Biochemist: The target is an ATP-binding cassette domain-containing protein from the Terrabacteria group, possibly just one domain of it.

Target sequence: QVELLQKKPTSLVNRKLSCLNFKKVYEKNIIFDFSIGFDPGINFIIGKNGVGKSTFINLLMGLTRGKGEVFYNGGKVKKRYENIFAVMQDVNYQLFTESVWQELSTVTKDDGLKDEILKTINLSSKKGIHPSSLSGGEKQRLLIGMAMLSQKPIIVFDEPTSGLCKMQMDILIGFLNQMVEQGKTIIIITHDFEFIKQCDGAIYEFLK

Starting minibinder: QEVDLDFDQVEDAVEVFLNENPDIAQVLGLVDMPDGTLQPLSVLIKRDGDDITVKGKAFPPEDPDDQ

Computed backbone of the complex, before any changes:
């Protein structure tokens, strides 16, 4: 049985994002069976491997089957992909098109915003480059730029500091703070306590 | 790993695409495959003239032993 601790809401009606009666079972084992709510800003999910962190994010995003409902700003979320932008640990599953510019075009038609975001993420010189030619860090920055341009209010990160040096982590934190300024509700799975210490976020610990 | 998708497998996402009328969109979803498996996918929907094209890129299935 899995329990949630720390900053568990007493009333989900006041939370910007509510996950009600989330339940996931694998091969007759209950992975989790709880309700949880999140407010705007950074929300960390921590816990031991095998406790259900990635499974929770997959259920939230509609990428696995399970029970429960999602409410955002008091309204039921029917199509998860309309409200949630994901930056997964392996970014290659999300980069599809023939150029960096076209990846940004999946988010907006506004050429001015696309040029502006390329400057922000330091990829202006890579606009015509095929995404497969980008470094892992460049691919991550591209997806973050897409998240920042997105009108989607919920942003999910799966282990975003894996493989990052200190400088790259500081850059990521800067982008997260910009998304907080946009009013995003950001959910981050991580084991990186140095990262958590440098951010102003809520902490949810998943327990077996 | 790219997969070919039938229009019917992503019908809800294509309906939204047509209503919002963008040139290109990407969505995440869970799709029933012809072999009976459930496949989490990233789906690209693109307008090419009068046609709509759909491509999928598979995420690995969730491994309970990994979390």
């Amino acid at each position: 049985q899995v329990e949630l601790l720390q900053k568990k809401p007493t009333s989900l009606v006041n939370r910007k994002l509510s996950c009600l009666n989330f339940k996931k079972v694998y091969e007759k084992n209950i992975i989790f069976d709880f309700s949880i709510g999140f407010d705007p800003g950074i929300n960390f999910i921590i816990g031991k491997n095998g406790v259900g962190k990635s499974t929770f994010i997959n259920l939230l995003m509609g990428l696995t089957r399970g029970k429960g409902e999602v409410f955002y700003n008091g309204g039921k979320v029917k199509k998860r992909y309309e409200n949630i932008f994901a930056v997964m640990q392996d970014v290659n599953y999300q980069l599809f098109t023939e150029s960096v510019w076209q990846e940004l075009s999946t988010v907006t038609k506004d050429d001015g915003l696309k040029d502006e975001i390329l400057k922000t993420i330091n990829l202006s010189s890579k606009k015509g480059i095929h995404p497969s030619s980008l470094s892992g860090g460049e691919k991550q920055r591209l997806l973050i730029g897409m998240a920042m341009l997105s009108q989607k209010p919920i942003i999910v990160f799966d282990e975003p500091t894996s493989g990052l040096c200190k400088m790259q982590m500081d850059i990521l934190i800067g982008f997260l703070n910009q998304m907080v300024e946009q009013g995003k509700t950001i959910i981050i799975i991580t084991h990186d306590f140095e990262f958590i210490k440098q951010c102003d976020g809520a902490i949810y610990e998943f327990l077996k | 790993q790219e997969v070919d998708l039938d229009f019917d497998q992503v019908e809800d996402a294509v309906e939204v695409f047509l209503n919002e009328n963008p040139d290109i969109a990407q969505v995440l979803g869970l799709v029933d495959m012809p072999d009976g498996t459930l496949q989490p996918l990233s789906v690209l929907i693109k307008r090419d003239g009068d046609d709509i094209t759909v491509k999928g890129k598979a995420f690995p299935p969730e491994d309970p032993d990994d979390q």

Structural biologist: Every structure and binding effect we discuss is computed rather than measured.

Biochemist: The first trial changes binder leucine 38 to arginine. What happens?

Structural biologist: Leu38 sits in the second strand, with no assignable contacts because the starting design has no reliable pose. Predicted binding is weaker. The placement stays uncertain, so contacts offer no explanation.

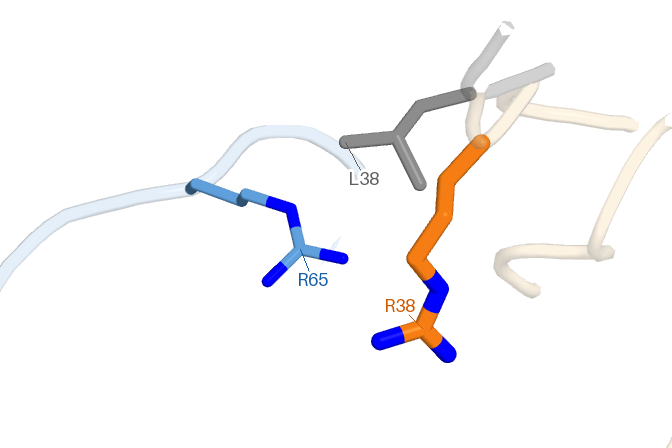
Leucine 38 to arginine near target Arg65, with the old side chain gray, the new one orange and target residues blue. Dashes in these pictures mark polar contacts in a single prediction; the text goes by what most predictions agree on, which may be fewer bonds.

Biochemist: What about lysine 55 to proline in the starting design?

Structural biologist: This third-strand lysine likewise has no known partner. The calculation disfavors the substitution, and docking remains unresolved. Proline lacks a backbone NH, so it may disturb strand pairing.

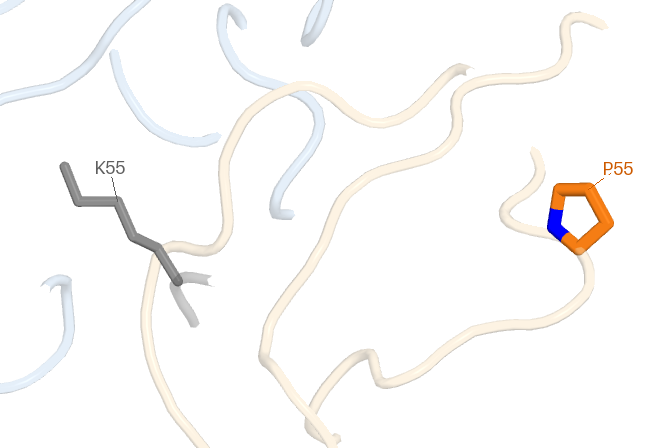
Lysine 55 to proline, old binder overlaid on the new pose, with no target residue close enough to draw.

Biochemist: And lysine 46 to arginine with aspartate 65 to serine?

Structural biologist: Neither the second-strand lysine nor the loop aspartate has defined contacts. The pair outperforms in silico and becomes the current lead. A credible pose emerges, with Arg46 forming a salt bridge to target Glu98 and Ser65 grazing target Gly50. Arginine's broad charged tip plausibly suits that carboxylate, but neither substitution is tested alone.

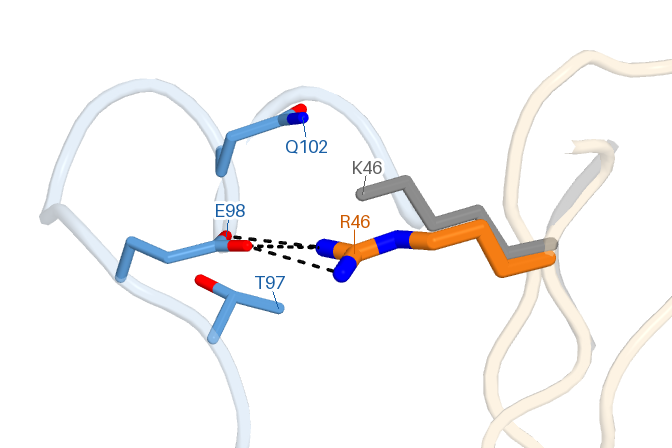
Lysine 46 to arginine beside target Thr97, Glu98 and Gln102.

Biochemist: Next come proline 22 to aspartate, leucine 44 to tyrosine and proline 60 to leucine.

Structural biologist: The loop prolines, Pro22 and Pro60, respectively brush target Lys109 and rest against target Tyr93. Leu44, in the second strand, lies against target Phe96 and Thr97. Predicted affinity decreases sharply, and the pose becomes unreliable. Tyrosine may crowd its site, or the loop may need Pro60's rigidity.

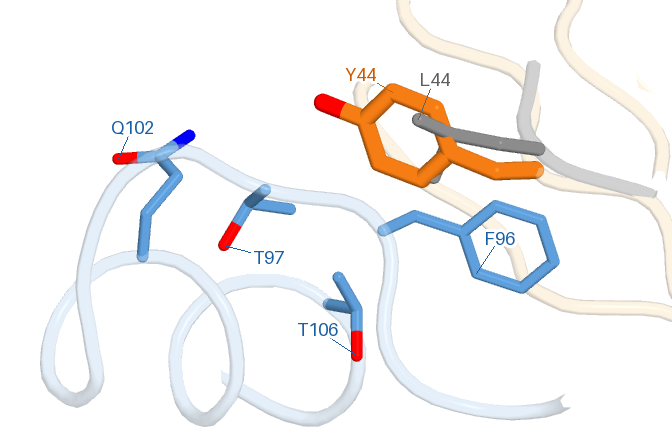
Leucine 44 to tyrosine near target Phe96 and Thr97.

Biochemist: How does leucine 30 to arginine fare?

Structural biologist: Leu30, in the first strand, nestles against target Leu63 and Thr64. The variant underperforms in silico and has no dependable placement. A charged side chain probably suits that nonpolar contact poorly.

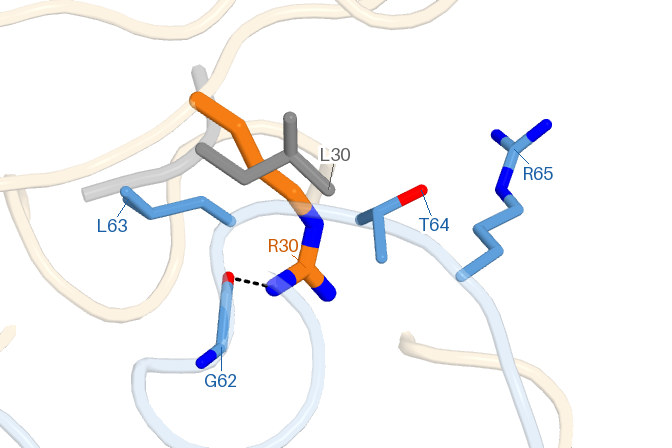
Leucine 30 to arginine beside target Leu63, Thr64 and Arg65.

Biochemist: Suppose we change aspartate 12 to glutamate and glutamine 67 to glutamate.

Structural biologist: Asp12, in the helix, touches target Lys79. The terminal Gln67 makes backbone hydrogen bonds with target Gly50 and Val51, and also hydrogen-bonds to target Thr55. Together the substitutions are expected to reduce affinity. Glu12 gains a salt bridge to Lys79, but Glu67 gives up those hydrogen bonds and lies against target Asn49. Binder Gln26 also loses its packing with target Thr106. The losses apparently outweigh the new ion pair.

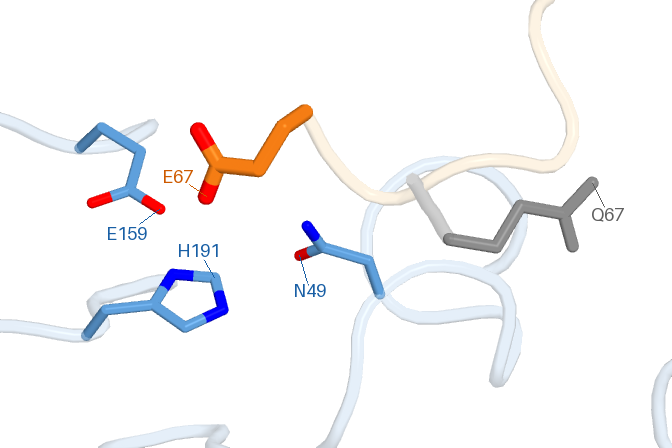
Glutamine 67 to glutamate near target Asn49, Glu159 and His191, with the old binder overlaid on the new pose.

Biochemist: And glutamine 67 to glutamate alone?

Structural biologist: It starts from the same bonds to target Gly50, Val51 and Thr55. Predicted binding is weaker, with no trustworthy pose. Glutamate adds charge and removes the amide's hydrogen-bond donor, which may explain part of the previous result too.

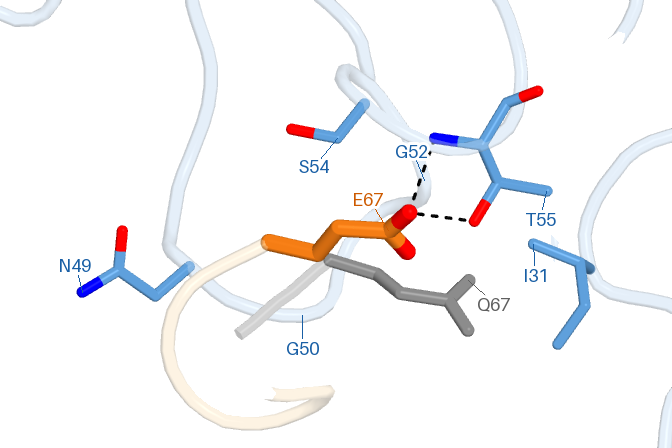
Glutamine 67 to glutamate near target Gly50, Gly52 and Thr55.

Biochemist: What follows from leucine 44 to threonine plus glutamate 62 to arginine?

Structural biologist: Leu44 contacts target Phe96 and Thr97, while the loop residue Glu62 hydrogen-bonds to target Asn58. The calculation strongly disfavors the pair, and the pose is no longer clear. Lost nonpolar surface or the charge reversal could be responsible. Both replacements of Leu44 come with other changes, so its importance remains an inference.

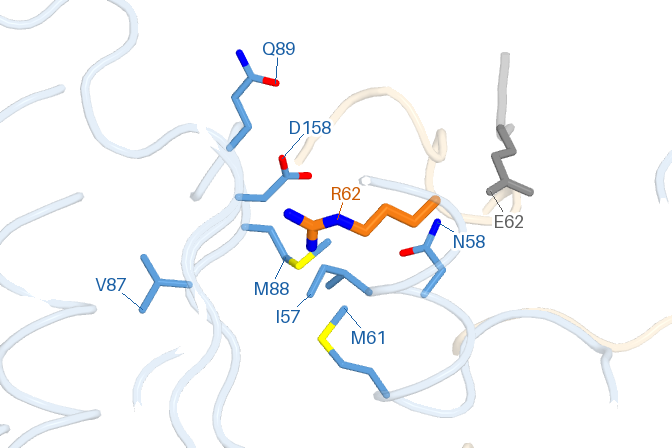
Glutamate 62 to arginine near target Asn58, Met61 and Met88, with the variant overlaid on the earlier pose.

Biochemist: How about serine 42 to tryptophan?

Structural biologist: Ser42, in the second strand, hydrogen-bonds to the backbone of target Tyr93 and touches target Phe96. Predicted affinity drops steeply, and the binder cannot be placed with confidence. The indole is probably too large for a spot that fits a small hydroxyl.

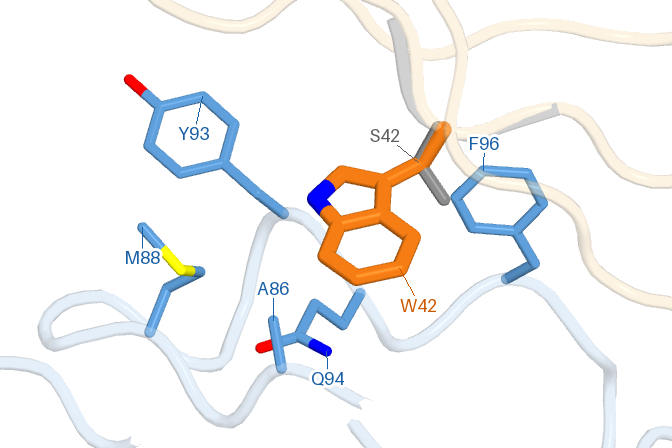
Serine 42 to tryptophan among target Met88, Tyr93, Gln94 and Phe96.

Biochemist: Now take glutamine 26 to asparagine.

Structural biologist: This first-strand glutamine hydrogen-bonds to the backbone of target Gln94 and contacts target Phe96 and Thr106. The substitution is favored by the calculation and joins the current lead. Asn26 keeps the hydrogen bond and the Thr106 contact, while Phe96 now meets binder Glu2 instead of binder residues 26 and 42. The shorter amide may make the same bond with less flexibility to lose.

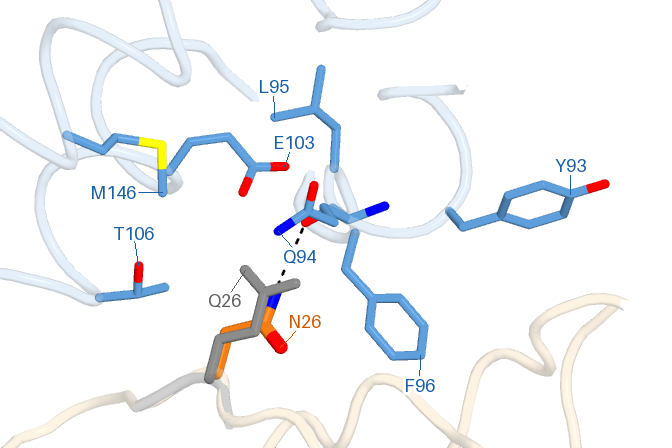
Glutamine 26 to asparagine near target Gln94, Phe96 and Thr106.

Biochemist: What does glycine 29 to methionine do?

Structural biologist: Gly29, in the same strand, only skims target Gly62 and Leu63. Predicted affinity increases, so the current lead takes this change too. Met29 reaches target Tyr81, probably filling empty space with a flexible, nonpolar side chain that suits an aromatic ring.

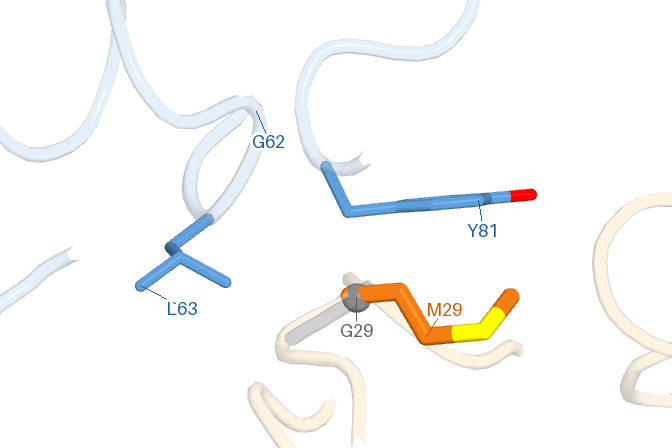
Glycine 29 to methionine near target Gly62, Leu63 and Tyr81.

Biochemist: In the helix, consider alanine 13 to asparagine, glutamate 15 to phenylalanine and glutamate 20 to aspartate.

Structural biologist: Ala13 sits against target Tyr81 and hydrogen-bonds to it through its backbone. Glu15 forms a salt bridge with target Lys79, and Glu20 lies near the like-charged target Glu82. This variant underperforms badly in silico, leaving no reliable pose. It removes a salt-bridge partner and adds two poor helix formers, asparagine and aspartate, any of which could contribute.

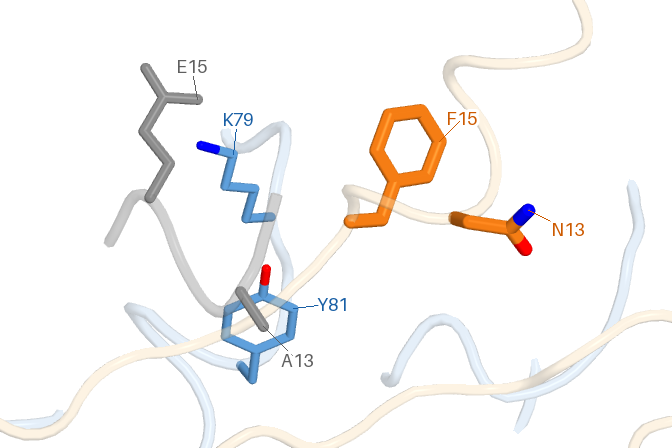
Glutamate 15 to phenylalanine and alanine 13 to asparagine near target Lys79 and Tyr81, with the variant overlaid on the earlier pose.

Biochemist: What about alanine 25 to leucine, valine 27 to alanine and glutamine 67 to isoleucine?

Structural biologist: In the first strand, Ala25 grazes target Thr106 and Val27 contacts target Tyr81. Gln67 now touches target Tyr26 and hydrogen-bonds to target Thr55 and the backbone from Gly50 to Gly52. Predicted binding weakens. Leu25 finds no steady partner, Ala27 still touches Tyr81, and Ile67 trades the hydrogen bonds for packing with target Tyr26 and Ile31. Binder Asn26 and Glu62 lose hydrogen bonds too, and binder Glu2 leaves target Phe96. The lost polar contacts may matter, though no single substitution is isolated.

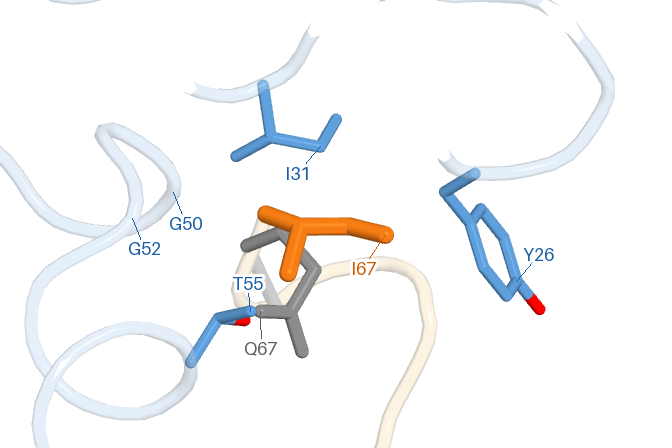
Glutamine 67 to isoleucine near target Tyr26, Ile31 and Thr55.

Biochemist: And proline 22 to aspartate, proline 61 to leucine and aspartate 63 to asparagine?

Structural biologist: All are in loops. Pro22 brushes target Lys109, and the others have no stable contacts. The combination is expected to enhance affinity and becomes the current lead. Leu61 settles against target Asn58 and Leu63, Asn63 skims target Ser54 and Thr55, and Asp22 still just reaches Lys109. Binder Phe59 gains target Leu63 and Gln94, and binder Ser65 gains target Tyr26, while binder Glu62 loses its hydrogen bonds to target Tyr26 and Thr64. Added nonpolar packing is a plausible reason, but the credit cannot be divided.

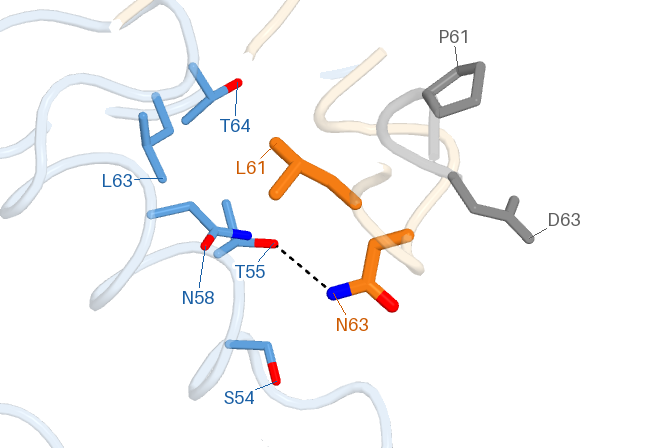
Proline 61 to leucine and aspartate 63 to asparagine near target Thr55, Asn58 and Leu63, with the old binder overlaid on the new pose.

Biochemist: How does alanine 25 to glycine fare?

Structural biologist: Ala25 makes only glancing contact with target Thr106. The calculation disfavors the change. Gly25 keeps that contact, yet binder Ser65 and Asp66 lose their hydrogen bonds to target Thr55. Glycine may loosen the strand, though local contacts do not explain those distant losses.

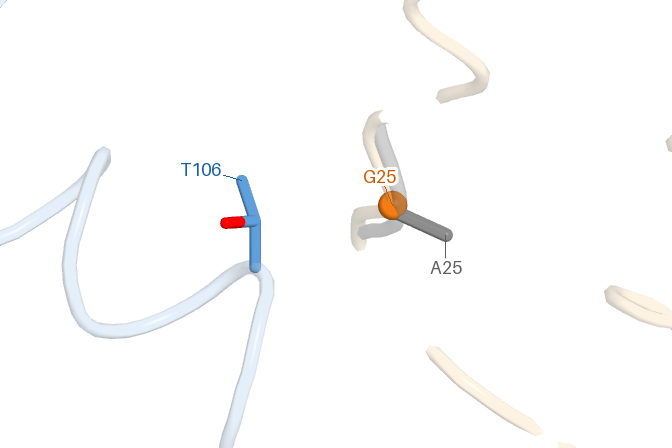
Alanine 25 to glycine beside target Thr106.

Biochemist: Which design is best overall?

Structural biologist: The current lead, carrying Asp22, Asn26, Met29, Arg46, Leu61, Asn63 and Ser65. Its predicted binding is far stronger than the start's, and its interface is modelled with confidence.

Final sequence: QEVDLDFDQVEDAVEVFLNENDDIANVLMLVDMPDGTLQPLSVLIRRDGDDITVKGKAFPLENPSDQ

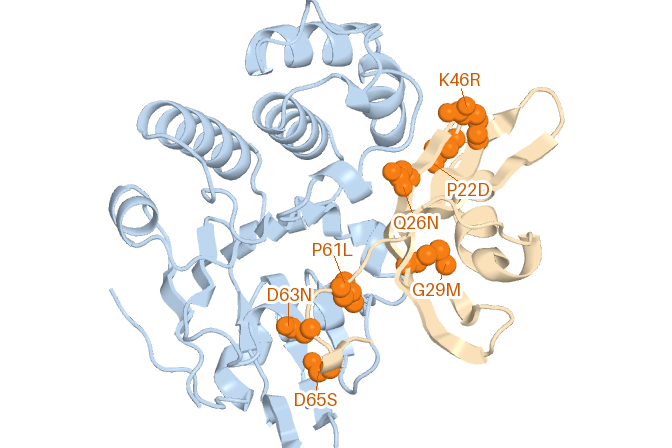
The final complex, with the target pale blue, the binder pale orange and side chains that differ from the start as orange spheres.

Biochemist: So what does this target want from a binder?

Structural biologist: The predictions favor nonpolar side chains over three target patches. Binder Ala13, Val27 and Met29 cover Tyr81. Binder Leu28, Leu30, Phe59 and Leu61 surround Leu63. Binder Leu44, Phe59 and Pro60 meet the loop bearing Tyr93 and Phe96.

They also favor well-placed polar groups: a short amide at binder position 26 for the target's Gln94 backbone, binder Lys57 for the nearby target backbone, Arg46 opposite target Glu98, and Ser65 and Asp66 at target Thr55. The single substitutions with the clearest support are Asn26 and Met29.

They disfavor a bulky ring at binder position 42, arginine at 30 or 38, glutamate at 67, and strand-disrupting residues such as proline at 55 or glycine at 25.